Client: An arginine sits on a strand of my target, with several more arginines nearby. The target is a TnsA-like heteromeric transposase endonuclease subunit from Streptomyces, and the binder is a nanobody.

The target sequence is MDDLAVASTGFTAYSQQLDLGEQWPARWTTTWKVGRTSVVHAVRDLAEVDVSQCTPVRRFTWRTDQYHRPGLEYLVTTDRHHGFESFEEERLLLVTDFAAGLVEALSQPFRLRLRAGGRRVEHTPDYLLLTDSGPYLVDVRPADRIRSADALKFAATAEVALAAGWNYSVVTGWRRYALGTVDALSAERRDLPDVLGTQGQLIEAVAHEPMPFGDLVGQCRYPAIARAHASHLMWHRYMGVDLSGPYGDWSLVRLAERGRRWGRER

The starting nanobody is QLQLVESGGGLVQAGGSLRLSCTASGSVYAMGWFRQGPGKEREFVASIIWDVGYTYYADSVKGRFTISRDNAKNTLYLQMNSLKSEDTAVYYCAAEAGDSIDEFFDHWGKGTRVTVSS

Computed backbone of the complex, before any changes:
Amino acid sequence: MDDLAVASTGFTAYSQQLDLGEQWPARWTTTWKVGRTSVVHAVRDLAEVDVSQCTPVRRFTWRTDQYHRPGLEYLVTTDRHHGFESFEEERLLLVTDFAAGLVEALSQPFRLRLRAGGRRVEHTPDYLLLTDSGPYLVDVRPADRIRSADALKFAATAEVALAAGWNYSVVTGWRRYALGTVDALSAERRDLPDVLGTQGQLIEAVAHEPMPFGDLVGQCRYPAIARAHASHLMWHRYMGVDLSGPYGDWSLVRLAERGRRWGRER
Amino acid sequence: QLQLVESGGGLVQAGGSLRLSCTASGSVYAMGWFRQGPGKEREFVASIIWDVGYTYYADSVKGRFTISRDNAKNTLYLQMNSLKSEDTAVYYCAAEAGDSIDEFFDHWGKGTRVTVSS
């Protein structure tokens, strides 16, 4: 995900406005939803939370308007649909499904509450992603929509993540070309029957040397079928293309680490 | 709707003790005590974050007052020791509901009077 997303860092200066003194992990709370019940944990006790038993803390609003675009996104890695409330959140879910190593995604995982400067500060992060490399807490916000009150919330959320041993990012956008390529590959991310053995042919061809996508699929007996299988293999990280440039027939396709184990994972 | 019922107020001599109680009819995130003395604005006394047990005290009562709760009875207590005449006030129980947004305390009891005589 870090290779695909653009993240904000300006909020970190706002940690100076937080009361991080005397037992702050016991004073700041997270409220989780477990079934129909709300359960409150202090930040110091976050290791006790069984995230797999948790559901989103806010009800999903289905009303659509200019700034609120609710929906469900299927993720292949979890074999489930996950809720989103904006185009930016939908794009995060898609990129997360592509990035591999995702074990679970919990939208709106908890409501953080704390005091700063005599005021209530509260925030519900957009996602808690459980991955092979650990939990990732994520907020999604366009850079021009981050106000000082938001930055304070993000700084507080980063301190919670640090105390829990979690990663935290405020995603403001995507690396140039990366989202377009991921979106294009996503059309073939689901199971794709391979009765002709086309995937093995593509893997063998690119194992000899990197080659342009158009040439790779053009070598196959049925190029349109080969395009679908090549996209599928790139989505699943058996093959790869440079995400920093435009995606098309001239894109160099390379064997990926997972592709070197082709057959052993089958 | 969340209801709060206070009890335990009364007349007490300076240096004495009194215990206030407040029972909530439903789920709370936090509860606390506020007080309003004659001719004064309502002021914070003490509060507790319900499920985690962390407490806050106003400087004027720290060391003399103890806030506590009984989860089974859904009841908040304020033990007031070493009472002074300036503690004379109507004491209000307050709560923040479990689903409350942007408000510290959005539910209030009717209050119970404490009078400290010298």

Consultant: That is target R113, numbering each chain sequentially rather than by an antibody scheme. Binder Y29 rests against it, and binder E96 forms salt bridges with it and target R120. Every structure and binding effect we discuss is computed, with nothing measured.

Client: What happens with I to R at binder position 101?

Consultant: Predicted affinity decreases sharply. I101 only grazes target R111 and E122, and with arginine the nanobody has no reliable placement. Added positive charge may be unwelcome among the target's arginines, but such light contacts do not establish the cause.

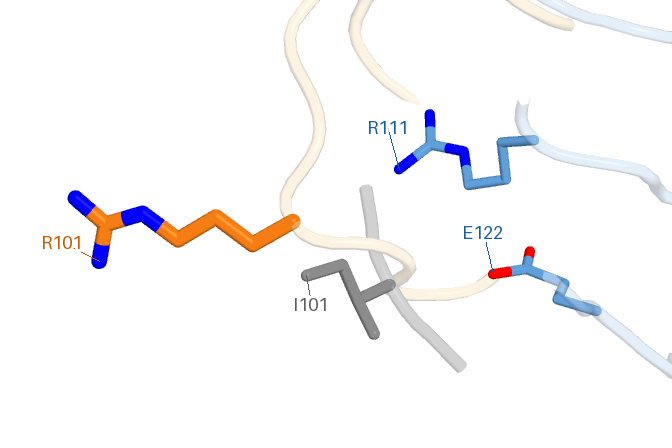
I to R at position 101, with the old side chain gray, the new one orange, and target R111 and E122 blue. Only one of the repeated predictions is pictured each time, with dashes for its possible hydrogen bonds; a bond that most other predictions lack is treated as absent in the text.

Client: What about D to Q at position 51?

Consultant: The substitution is computed to be favorable, and this variant becomes the running best. D51 lies against target V40. Q51 keeps that contact and adds a hydrogen bond to the V40 backbone, plausibly because glutamine reaches farther and can donate a hydrogen bond. Neighboring binder V52 also gains contact with target H41.

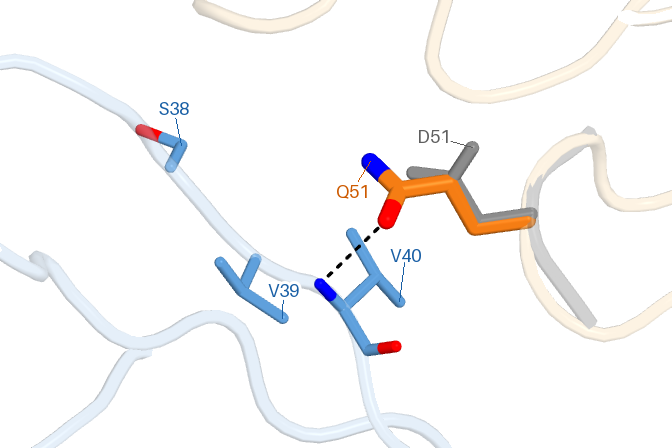
D to Q at position 51, beside target S38, V39 and V40.

Client: And Y to Q at position 54?

Consultant: That is expected to hurt badly, so Y54 stays. The tyrosine leans on A26 and R27 in a target helix, while the glutamine variant yields no dependable pose. Losing nonpolar surface against the helix is one possible reason.

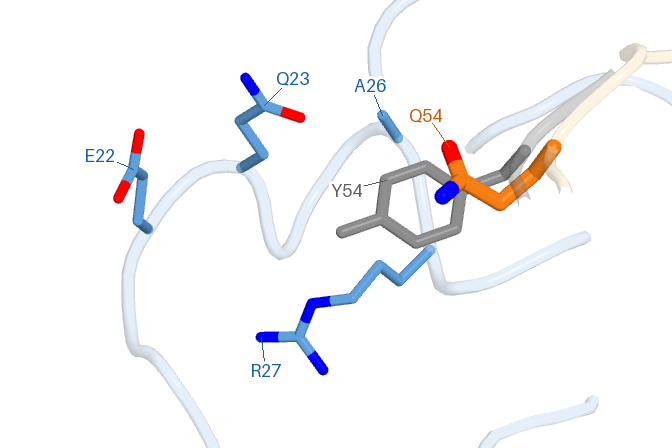
Y to Q at position 54, with target E22, Q23, A26 and R27.

Client: How does F to E at position 104 fare?

Consultant: Predicted affinity increases, and E104 joins Q51 in the running best. F104 lies across target R115, G118, R119 and R120. Glutamate still touches R120 and forms salt bridges with both R115 and R120. This basic patch seems to reward an opposite charge more than a broad aromatic surface.

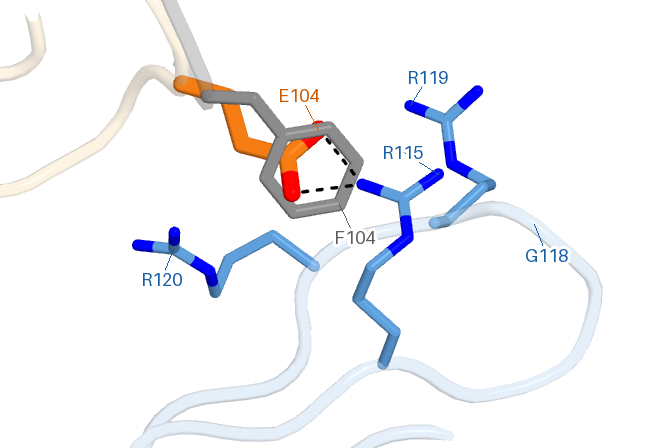
F to E at position 104, with target R115, G118, R119 and R120.

Client: What does Y to H at position 29 do?

Consultant: The predicted effect is strongly negative. Binder Y29 hydrogen-bonds to target T29 and nestles against T29, V40 and R113. The smaller histidine still touches T29 and R113 but loses the hydrogen bond and V40, perhaps for lack of reach. Binder Q51 also loses its bond to the V40 backbone. Y29 is kept.

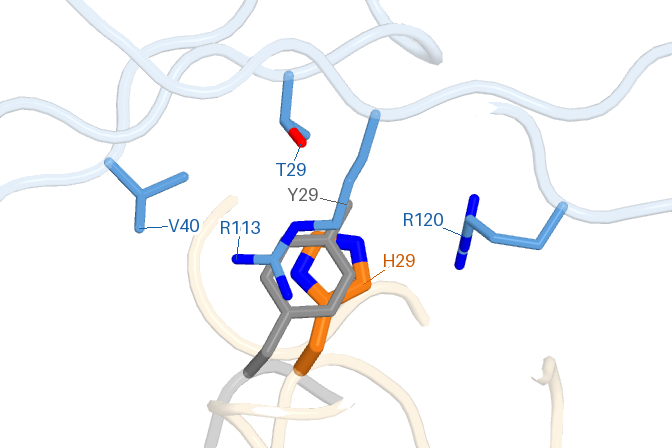
Y to H at position 29, among target T29, V40, R113 and R120.

Client: And D to G at position 102?

Consultant: This is expected to help, and G102 is carried forward. D102 holds its negative charge close to target E122, an acid among the arginines. Glycine hardly meets target R111, R120 or E122, so the gain probably reflects relief of repulsion, though loop flexibility could contribute. It comes even with binder E96 now close to E122.

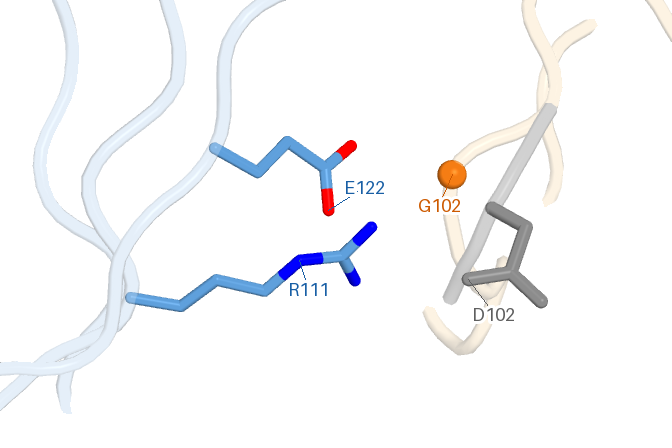
D to G at position 102, near target R111 and E122.

Client: What about E to W at position 104?

Consultant: It is computed to be unfavorable, leaving the running best unchanged. Tryptophan spreads over target R115, R119 and R120 but gives up the salt bridges to R115 and R120. Binder E103 gains a backbone hydrogen bond to R120, which apparently does not make up for the lost charge pairing.

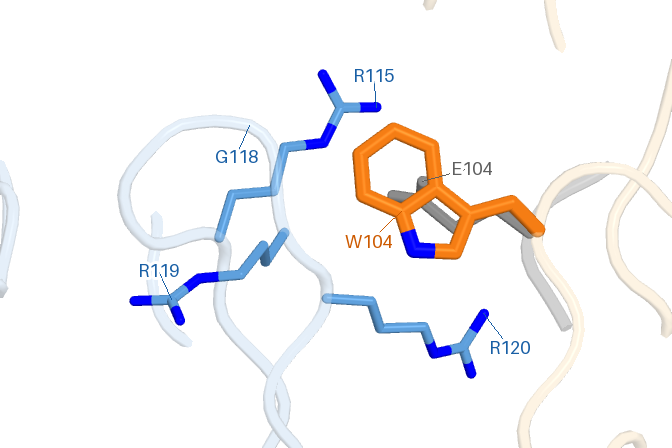
E to W at position 104, with target R115, G118, R119 and R120.

Client: How does Y to D at position 29 come out?

Consultant: Predicted affinity decreases steeply, and Y29 stays. The variant cannot be placed on the target with confidence, so there are no new contacts to read. Aspartate is short and has no ring, and presumably cannot span target T29, V40 and R113 as tyrosine does.

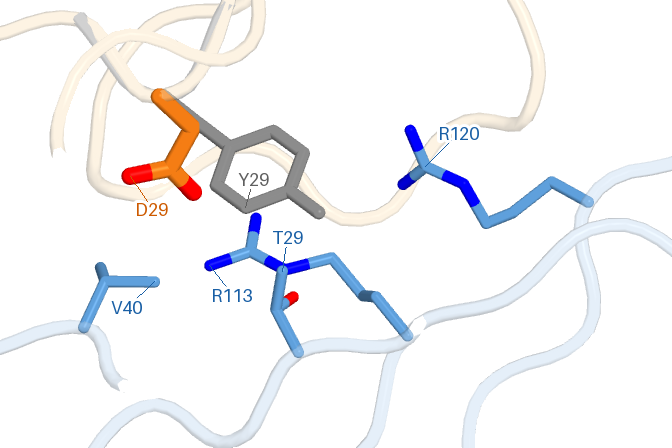
Y to D at position 29, overlaid on the earlier design's pose, with target T29, V40, R113 and R120.

Client: And E to A at position 104?

Consultant: The predicted effect is negative, so E104 remains. Alanine keeps a contact with target R120 but cannot form the salt bridges to R115 and R120. Since it adds no bulk, the result points toward the missing charge rather than crowding.

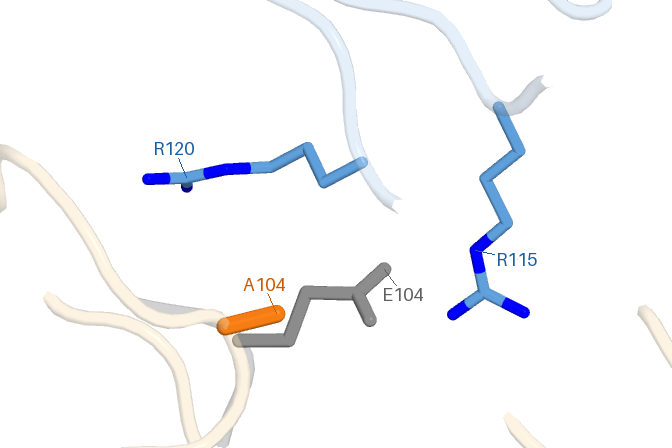
E to A at position 104, beside target R115 and R120.

Client: What happens with E to F at position 96?

Consultant: That is computed to be highly unfavorable and is not kept. Binder E96 pairs with target R113 and R120, and with phenylalanine no trustworthy arrangement of the complex emerges. Those salt bridges seem to be worth much more than any repulsion from nearby target E122.

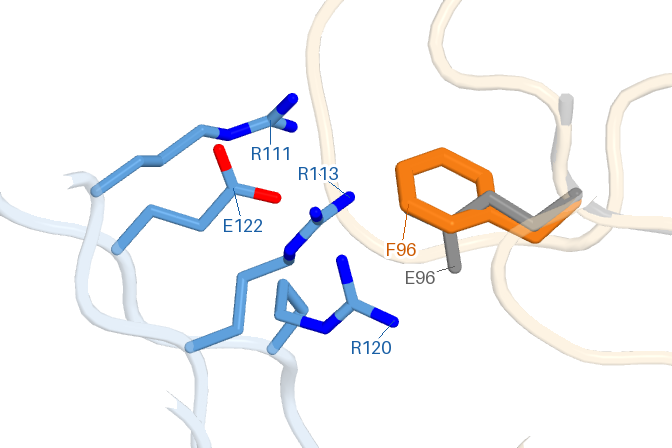
E to F at position 96, overlaid on the earlier design's pose, with target R111, R113, R120 and E122.

Client: What about Y to E at position 29?

Consultant: It is expected to hurt severely, so tyrosine is retained. As with aspartate, the nanobody's placement becomes uncertain. An acid might look suitable beside target R113, but Y29 also covers T29 and the nonpolar V40, and charge apparently cannot replace that fit.

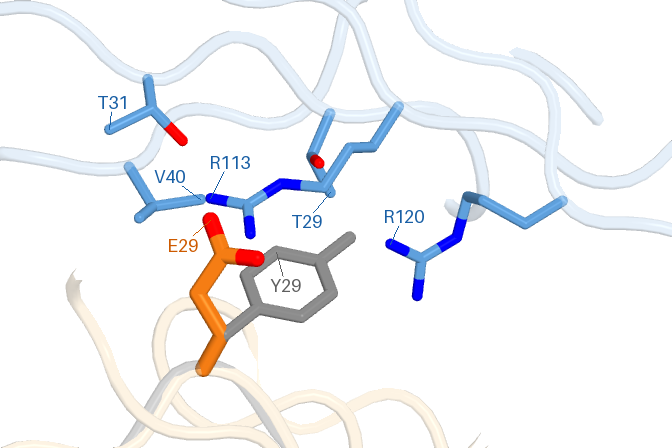
Y to E at position 29, overlaid on the earlier design's pose, with target T29, T31, V40, R113 and R120.

Client: And E to F at position 104?

Consultant: Predicted affinity decreases, and E104 holds its place. Restoring the starting phenylalanine trades the salt bridges for packing against target R115, R119 and R120. Glutamate thus outranks both aromatic residues and alanine, consistent with a preference for negative charge here.

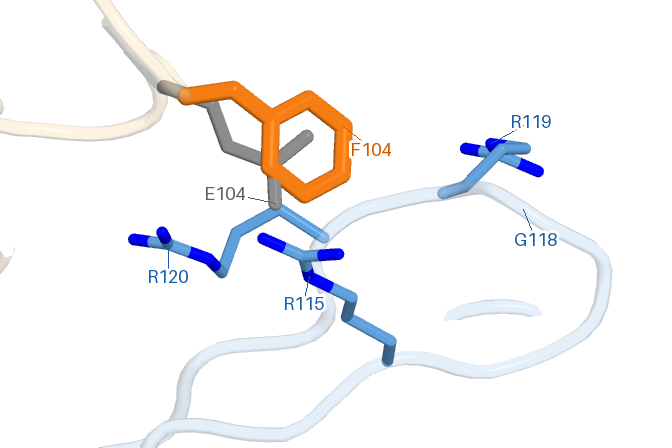
E to F at position 104, with target R115, G118, R119 and R120.

Client: How does G to L at position 98 fare?

Consultant: The predicted effect is positive, and L98 enters the running best alongside Q51, G102 and E104. Glycine merely brushes target R113, whereas leucine reaches target S38 and settles against it. The likely benefit is added contact surface where there was no side chain to offer any.

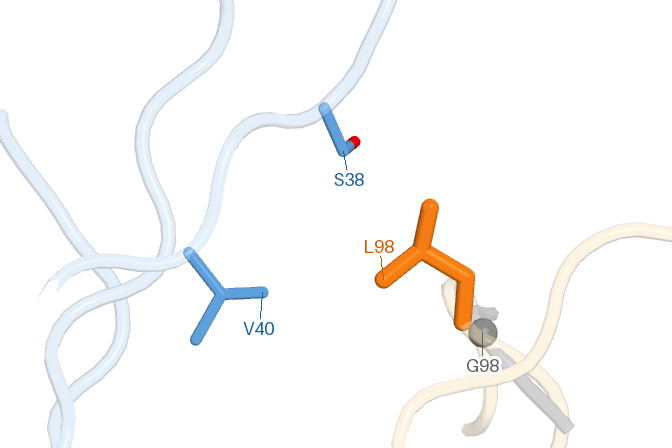
G to L at position 98, near target S38 and V40.

Client: With L98 present, what does E to F at position 96 do?

Consultant: Predicted affinity again decreases greatly, so E96 stays. F96 makes no lasting contact with the target, and the salt bridges to R113 and R120 are gone. Binder E104 also loses its bridges to target R115 and R120, although binder S100 gains a backbone hydrogen bond to R113. This suggests that E96 helps position the rest of its loop.

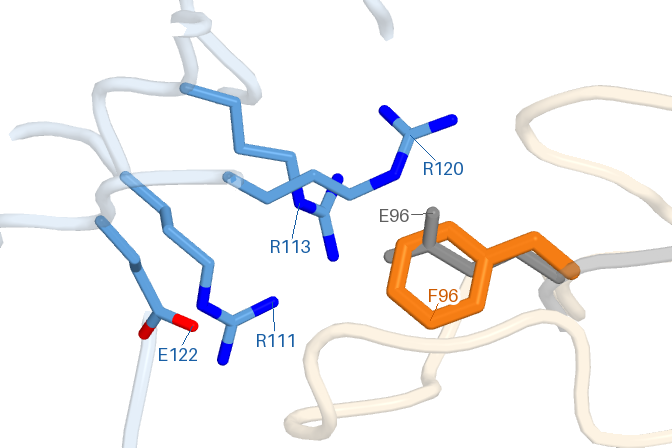
E to F at position 96, among target R111, R113, R120 and E122.

Client: What about Y to R at position 54?

Consultant: Predicted affinity is about unchanged, and the running best keeps Y54. Arginine lies against target A26 and R27 as tyrosine does, possibly using the hydrocarbon part of its side chain. Elsewhere, binder Q51 picks up target V39, while binder I49 and V52 lose target T29 and A42, respectively.

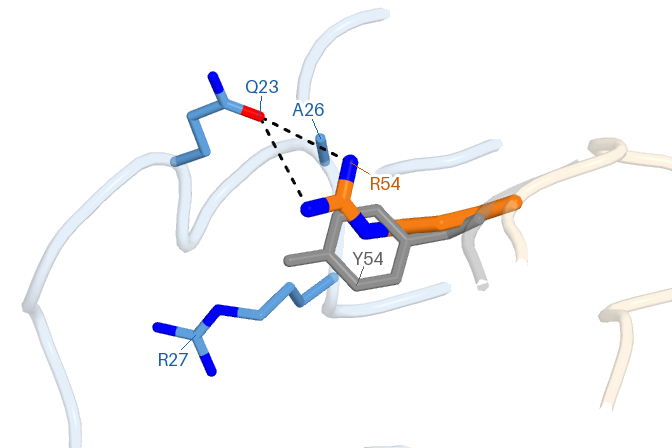
Y to R at position 54, with target Q23, A26 and R27.

Client: And Q to D at position 51?

Consultant: The substitution is computed to be roughly neutral, and Q51 stays. Aspartate keeps the contact with target V40 but loses the hydrogen bond to its backbone. Glutamine's earlier advantage may therefore depend on the rest of the design; the contacts do not explain why it fades here.

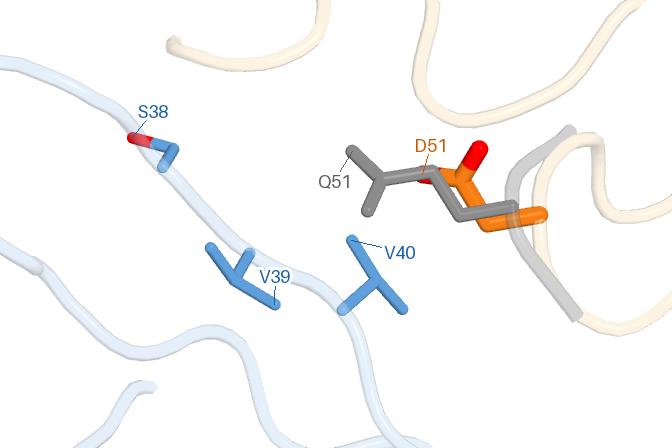
Q to D at position 51, beside target S38, V39 and V40.

Client: How does Y to L at position 54 come out?

Consultant: It is expected to make little difference, so Y54 remains. Leucine touches target R27 but not A26, with the same shifts elsewhere as in the arginine variant. An aromatic ring seems unnecessary in this setting. Glutamine's large predicted loss belongs to an earlier running best, and these contacts do not account for it.

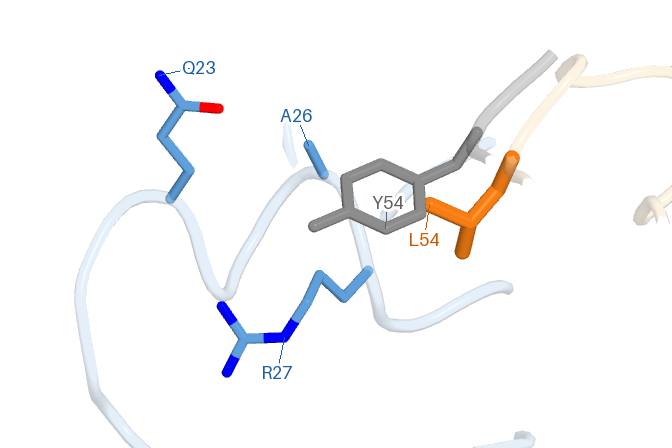
Y to L at position 54, with target Q23, A26 and R27.

Client: Which design comes out best overall?

Consultant: The one combining D to Q at position 51, G to L at position 98, D to G at position 102 and F to E at position 104. Its predicted affinity is far above that of the start, and its interface is modelled with confidence.

Its sequence is QLQLVESGGGLVQAGGSLRLSCTASGSVYAMGWFRQGPGKEREFVASIIWQVGYTYYADSVKGRFTISRDNAKNTLYLQMNSLKSEDTAVYYCAAEALDSIGEEFDHWGKGTRVTVSS

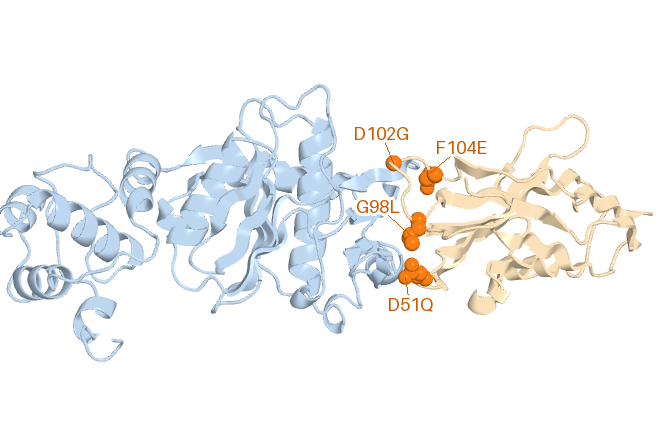
The whole final complex, with the target pale blue, the binder pale orange, and side chains that differ from the start as orange spheres.

Client: So what does this target want from a binder?

Consultant: The predictions favor acids placed where they can pair with arginines: binder E96 with target R113 and R120, and binder E104 with target R115 and R120. They also favor tyrosine at binder position 29, hydrogen-bonding to target T29 while covering V40 and R113. Around these, they prefer leucine at 98 against target S38, and glycine over aspartate at 102 near target E122.

Position 51 takes glutamine or aspartate about equally in the final setting, and position 54 accepts tyrosine, arginine or leucine against the target helix. The predictions argue against histidine or an acid at 29, glutamine at 54, arginine at 101, and giving up the glutamate at 96 or 104. Even on this arginine-rich surface, negative charge is expected to help only where it meets a suitable partner.